The binder covered a surface of the archaeal enzyme 6,7-dimethyl-8-ribityllumazine synthase that is built from helices, a short stretch of strand and neighboring loops. Small residues and aliphatic side chains are mixed there with polar and charged ones.

The target sequence was: MTRIGIVCGSFHKDEVNRMLDTVTSAVENEHVLGQVGASLMEPVWVPGAFEVPLATKRLLDAGCSGVVTLGIIERGQTLHGQAMGDAVMSALIALQLEYNRPVGLGIIGPGADPEHIEPRLVPHAKAAIQAVAHMLYVGP

The starting design, a minibinder of 70 residues, was: RSLFSLSPAAKRFYRLLEARIRAVADDPKISPEARQTLLNYYRGLVDDFVGDEDVRKALLSQIEDGLARQ

Backbone model:
């Protein structure tokens, strides 16, 4: 009955797939959602981080009790990474408040140097789904 | 002057982050284990997304204070 949406940005798709595998394994093998009785939906893939907020909104409108978002925003090439990070994260937090539902923020941001992306893939993805589970468990 | 350079989106994001960190750190209904998990999650977000140096230092200090009370 309780459904958790997944939104994946396609920028650095191989790395984001590993984050997705981490989330699915945490639910299936570590039972992160077991106490709240929730299940993961099939992931929605979008071109990049700018499209993540709209896809998240659509899943919330469709009745998802929470959404986990996964992706990577690079900094090293342009100042666009910081501006994108600010806009995307502000939009996702606003969606949590608007719908009163958790949105897990598993996006690796522009503050991560390229050599630091790899070690963050698993911990960030797991933290994001754990945060969703915790907020569903503690309730209002 | 640096405050005048922050966009409205950045200000809203930082204010909401600060509020969420405080709520997690101070909520007696959250177990110490859950608090540690959530505070570490917010540390990752601050490290990756908070570009303003003064805000980042303040938020990280707030997180470390919350973890130290565990």
């Amino acid at each position: 009955m309780t459904r958790i949406g997944i939104v994946c940005g396609s920028f650095h798709k191989d790395e984001v797939n590993r984050m997705l595998d981490t989330v699915t394994s945490a639910v299936e093998n570590e039972h992160v959602l077991g106490q709240v009785g929730a299940s993961l939906m099939e992931p929605v893939w979008v071109p990049g981080a700018f499209e993540v907020p709209l896809a998240t909104k659509r899943l919330l409108d469709a009745g998802c009790s929470g959404v986990v978002t996964l992706g990577i925003i690079e900094r090293g090439q342009t100042l666009h990474g910081q501006a994108m990070g600010d806009a995307v994260m502000s939009a996702l937090i606003a969606l949590q408040l608007e719908y009163n539902r958790p949105v897990g923020l598993g996006i690796i941001g522009p503050g991560a140097d390229p050599e630091h992306i790899e070690p963050r893939l698993v911990p960030h993805a797991k933290a994001a789904i754990q945060a969703v589970a915790h907020m569903l468990y503690v309730g209002p | 002057r640096s405050l005048f350079s922050l966009s409205p989106a950045a200000k809203r994001f930082y204010r909401l982050l600060e509020a969420r960190i405080r709520a997690v750190a101070d909520d007696p209904k959250i177990s110490p284990e859950a608090r540690q998990t959530l505070l570490n999650y917010y540390r990752g977000l601050v490290d990756d997304f908070v570009g303003d140096e003064d805000v980042r230092k303040a938020l990280l200090s707030q997180i470390e204070d919350g973890l130290a009370r565990q």

All structures and effects on binding described here were estimates from a computational model, presumably reasonable but never measured. Each variant made one substitution in the incumbent, meaning the best design up to that point, and was compared with it.

The first variant, F49L, exchanged an aromatic ring in the binder's second helix for a smaller aliphatic side chain. The starting design could not be placed reliably on the target, so F49 had no contacts to describe. The predicted interface after F49L was less stable, and the starting design remained the incumbent. The variant's placement was also uncertain, which left the loss without a structural explanation.

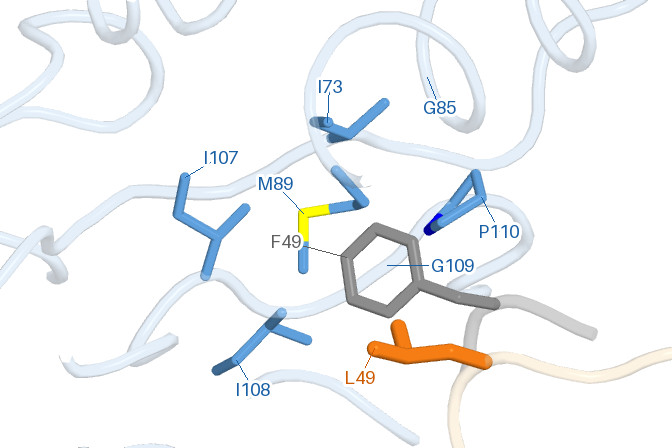
F49L is shown with the old side chain in gray, the new one in orange, and target residues including M89, I107 and P110 in blue. Throughout, dashed lines are the polar contacts of just the one model drawn; some don't hold up in repeat predictions, and the text doesn't count them.

D48Y replaced the neighboring aspartate, whose partners were likewise unknown, with a large, uncharged aromatic residue. The predicted outcome was a loss of affinity, so D48 stayed. Again no dependable binding arrangement emerged, and there was no telling whether the missing charge or the added bulk mattered more.

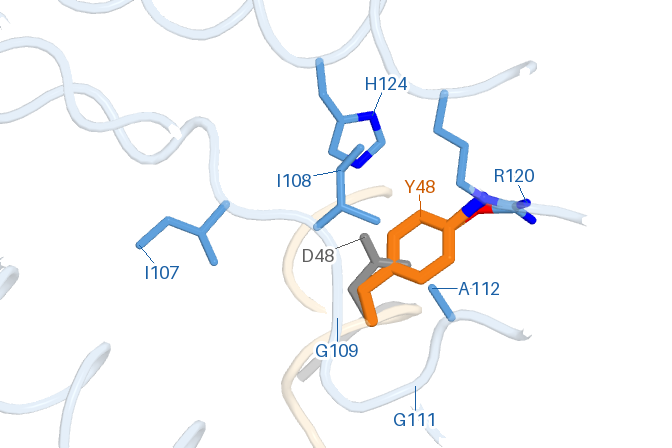
D48Y is shown with target residues including G109, G111, R120 and H124.

L45I, also in the second helix, moved the branch point of a side chain that had no assignable contacts. With this substitution the predicted affinity rose, and the variant became the incumbent. The binder now took up a defined position, with I45 resting against the target's M89 and the strand residue L105. Leucine and isoleucine are alike in size and hydrophobicity, so the advantage probably lay in shape: isoleucine branches closer to the backbone.

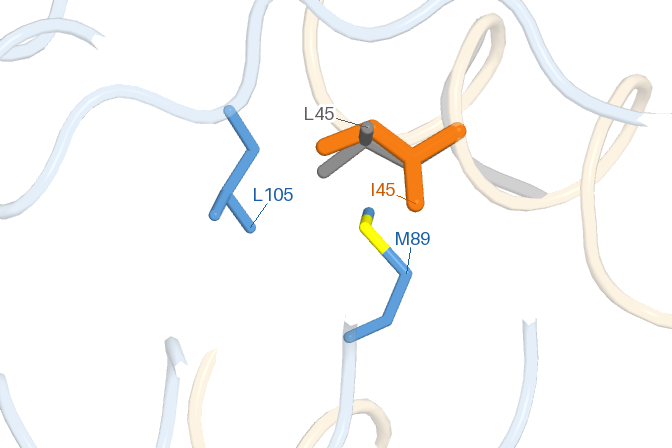
L45I is shown with target residues M89 and L105.

T37F put an aromatic ring earlier in the same helix, where threonine had touched the target's Q130. In this variant the modelled binding was far stronger than in the incumbent, and F37 was carried forward along with I45. The ring lay across A127, Q130, A131 and H134 of a target helix. Alanines leave room on a helix face for a large, flat group, which plausibly explained the gain. Elsewhere, the binder's F13 picked up a contact with target D86, while its Y41 lost one with target A128.

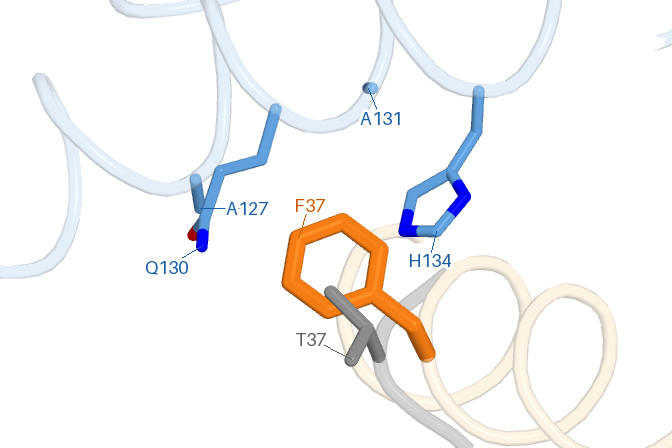
T37F is shown with target residues A127, Q130, A131 and H134.

L38Q introduced a polar amide at the next position, where leucine had leaned on the target's A131 and H134. The computed interface was much less stable, and L38 was retained. The variant had no trustworthy placement on the target. A likely reason was that an amide is costly to remove from water unless it finds hydrogen-bond partners, which an alanine side chain cannot supply.

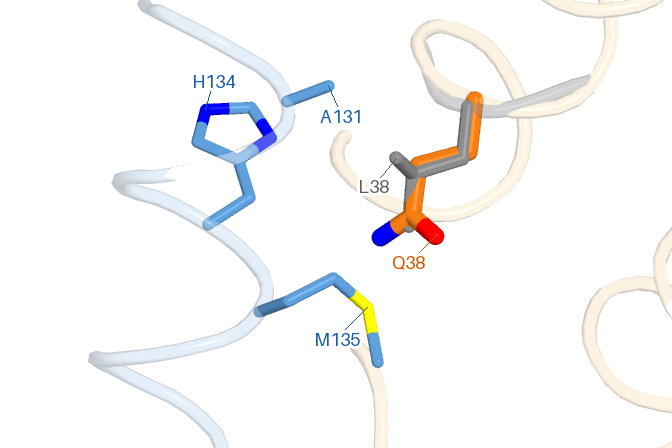
L38Q is shown with target residues A131, H134 and M135.

I45L restored the original leucine, this time in the presence of F37. In the incumbent, I45 lay against the target's L105. The prediction was a large loss of affinity, so isoleucine stayed. Leucine reached both M89 and L105 of the target, and the contacts alone therefore did not explain the loss. The result did agree with the earlier comparison of these isomers, suggesting that how a side chain fitted mattered more than how many neighbors it touched.

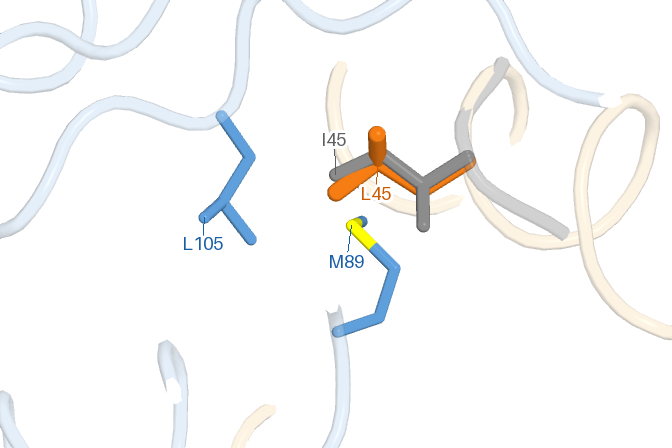
I45L is shown with the target's M89 and L105.

Y41A cut a second-helix tyrosine back to a methyl group. Y41 had formed a hydrogen bond to the backbone of target L105 and nestled against L105, A127 and A131. With Y41A the expected affinity fell sharply, and the incumbent stood. The binder could no longer be positioned with confidence. Tyrosine had bridged the target's strand and helix, and alanine presumably lacked both the reach and the polar group for that job.

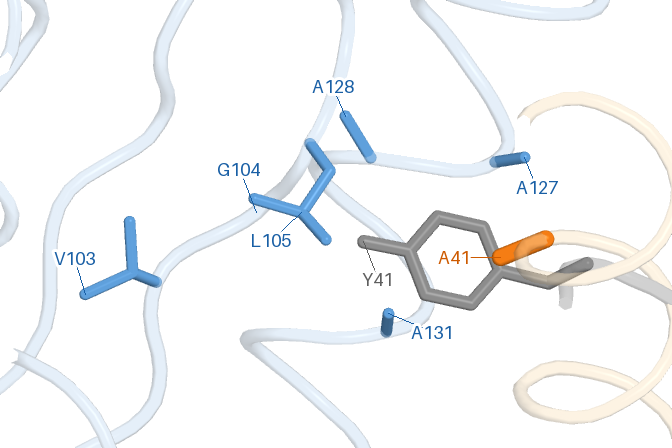
Y41A is shown with target residues including L105, A127 and A131.

K29L changed a binder loop residue whose lysine had made a hydrogen bond to the backbone of P140, the target's last residue. Binding was predicted to be weaker than in the incumbent, and K29 was kept. Leucine only grazed the target's V138. Its side chain cannot donate a hydrogen bond, and such light contact probably did not make up for the one that was lost.

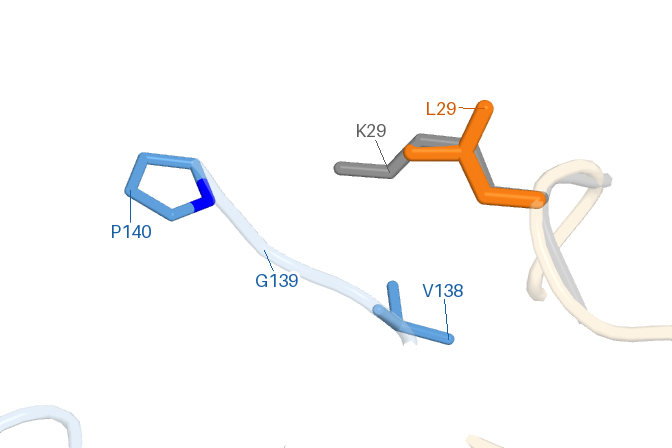
K29L is shown with target residues V138, G139 and P140.

L38E placed a negative charge where leucine had met the target's A131 and H134. The modelled interface after this substitution was far less stable, and the variant was set aside. No reliable complex was obtained. Glutamate and neutral glutamine had both fared badly here, so the shared problem was more plausibly polarity at a hydrophobic contact than charge alone.

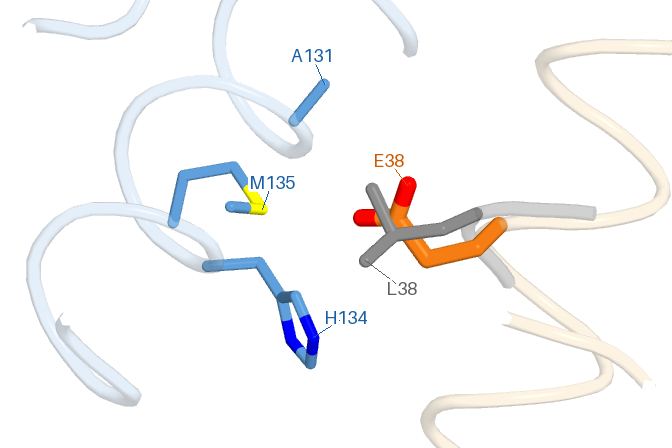
L38E is shown with the target's A131, H134 and M135.

Y41V substituted a compact, branched side chain for the tyrosine that hydrogen-bonded to the target's L105 backbone and touched L105, A127 and A131. The predicted outcome was a large drop in affinity, and Y41 remained. As with alanine, the binder's position became uncertain. Hydrophobic character alone appeared insufficient, although neither variant separated the value of the ring from that of its hydroxyl.

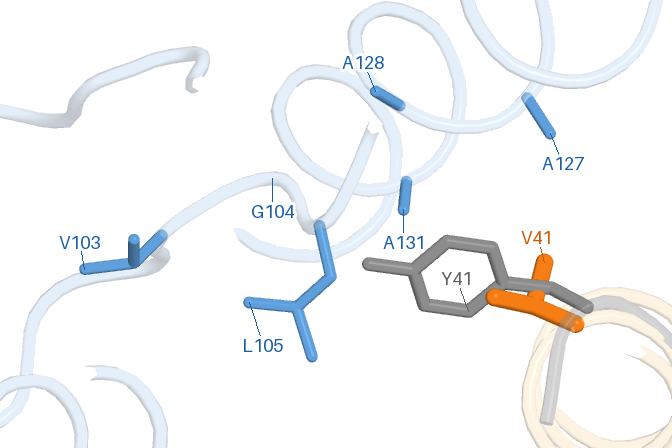
Y41V is shown with target residues including V103, L105, A127 and A131.

A10L enlarged a residue in the binder's first helix, where alanine had sat against the target's D86. With A10L the computed affinity fell steeply, so alanine was retained. Leucine still touched D86, but the binder's A9 lost its contact with that residue, and its R12 no longer packed against target S90. The larger side chain may have pushed this part of the helix away, showing how a substitution can keep its own contact while disturbing those of its neighbors.

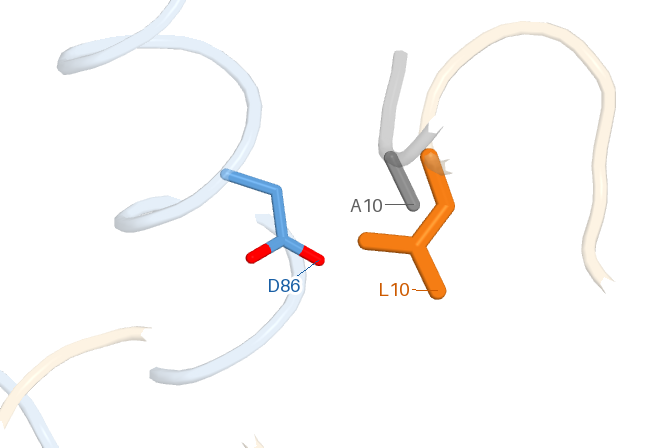
A10L is shown with target residue D86.

L17M, further along the first helix, replaced a leucine that only brushed the target's I93 with unbranched, more flexible methionine. The predicted binding was much weaker than in the incumbent, which kept L17. The variant had no well-defined place on the target. So marginal a contact did not explain so large an effect; leucine may have helped to hold the binder's own helices together, but that was conjecture.

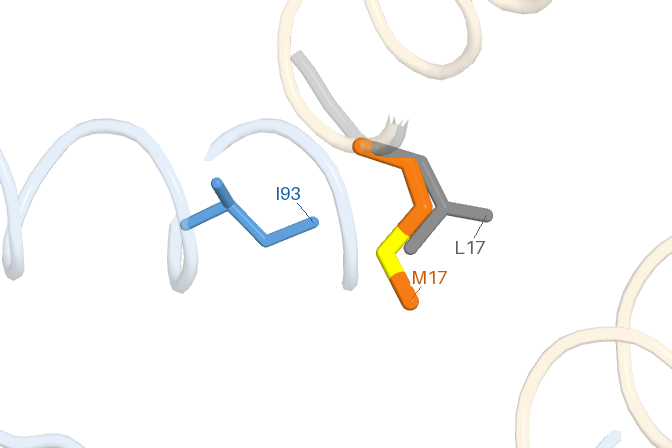
L17M is shown with target residue I93.

I45E put a carboxylate where isoleucine had contacted the target's L105. The interface was predicted to be far less stable, and I45 stayed. The variant could not be confidently seated on the target. Burying a charge beside a leucine would carry a heavy desolvation cost, the likely difficulty here. Together with the leucine result, this suggested a position sensitive to both polarity and shape.

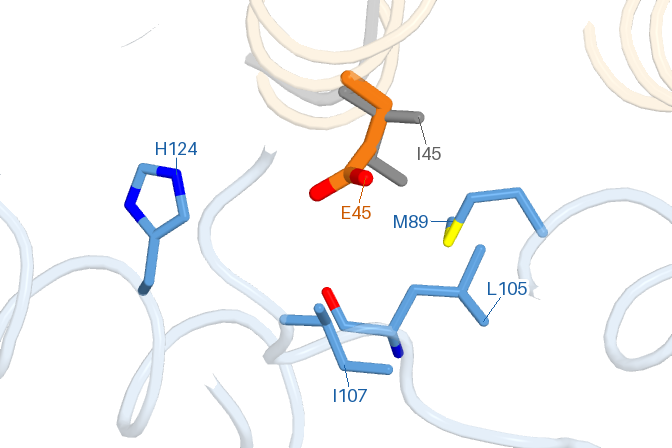
I45E is shown with target residues M89, L105, I107 and H124.

R12K exchanged one positive residue for another in the first helix. Arginine had lain against the target's S90 and formed a hydrogen bond with it. The predicted outcome was essentially no change in affinity, and the incumbent kept R12. Lysine made only glancing contact with target S90 and A94, without the hydrogen bond. That bond therefore seemed to contribute little, perhaps because water could satisfy the serine about as well.

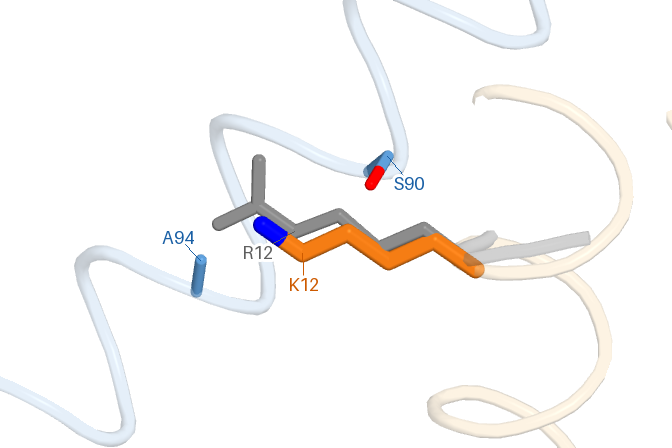
R12K is shown with target residues S90 and A94.

K29W brought a large aromatic side chain into the loop, in place of the lysine that hydrogen-bonded to the target's P140 backbone. With K29W the modelled affinity fell, and lysine stayed. Tryptophan rested on target G139 and P140, and the binder's L38 gained a contact with target M135. The added packing apparently did not compensate: both leucine and tryptophan had given up the hydrogen bond and the positive charge, either of which could have mattered at the end of the target chain.

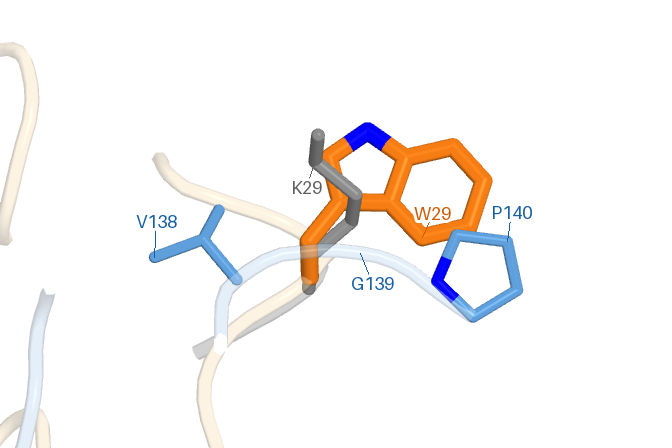
K29W is shown with the target's V138, G139 and P140.

D48Q replaced a second-helix aspartate with a longer, neutral amide. On the target, D48 had touched G109, formed a salt bridge with R120 and a hydrogen bond with H124, and shared a backbone-to-backbone hydrogen bond with G111. Binding was predicted to be about as strong as in the incumbent, which was retained. Glutamine kept the bonds to G111 and H124, lay against R120 and H124, and added a hydrogen bond to the G109 backbone, while the binder's R12 lost its packing against target S90. The new interactions plausibly offset the missing salt bridge. Tyrosine's earlier loss might thus have reflected bulk more than charge, though it was tested in the starting design.

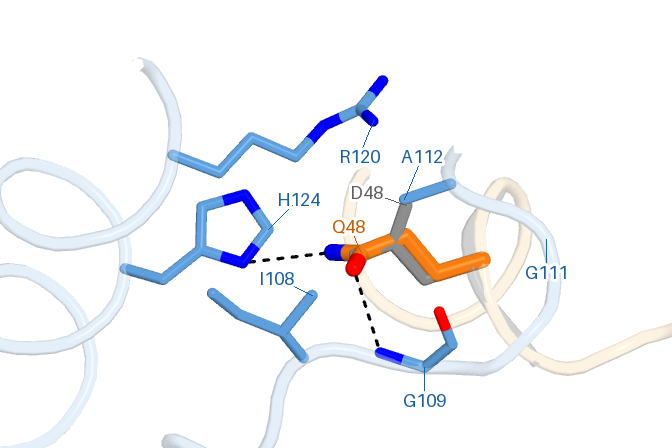
D48Q is shown with target residues including G109, G111, R120 and H124.

The best design overall carried L45I and T37F. It had a confidently modelled interface and was predicted to bind far better than the starting design.

Its sequence was: RSLFSLSPAAKRFYRLLEARIRAVADDPKISPEARQFLLNYYRGIVDDFVGDEDVRKALLSQIEDGLARQ

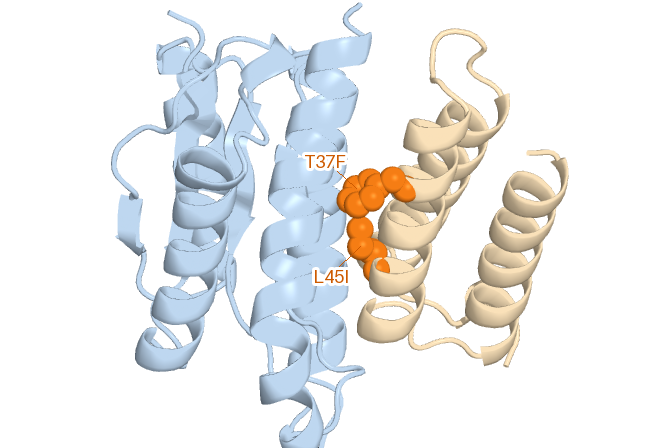
The whole final complex is shown with the target in pale blue, the binder in pale orange, and the side chains changed by T37F and L45I as orange spheres.

For this target, the predictions favored a largely hydrophobic face along the binder's second helix. They preferred phenylalanine at 37 over the target's A127 to H134 stretch, leucine at 38 against target A131 and H134, tyrosine at 41 reaching the target's L105 backbone, and isoleucine rather than leucine at 45 against L105. Phenylalanine was also preferred to leucine at 49, and in the final complex it covered the target's G85, M89 and I107 to P110.

On the first helix, the predictions favored a small residue at 10, facing target D86, and leucine at 17. The binder's F13 and L16 also lay against the target around S90 and I93, but were never varied. Among polar positions, lysine was preferred at 29, whereas 12 accepted arginine or lysine and 48 accepted aspartate or glutamine. The changes to avoid, by these predictions, were polar or charged side chains at 38, a carboxylate at 45, small residues at 41, added bulk at 10, methionine at 17, tyrosine at 48 and hydrophobic replacements at 29.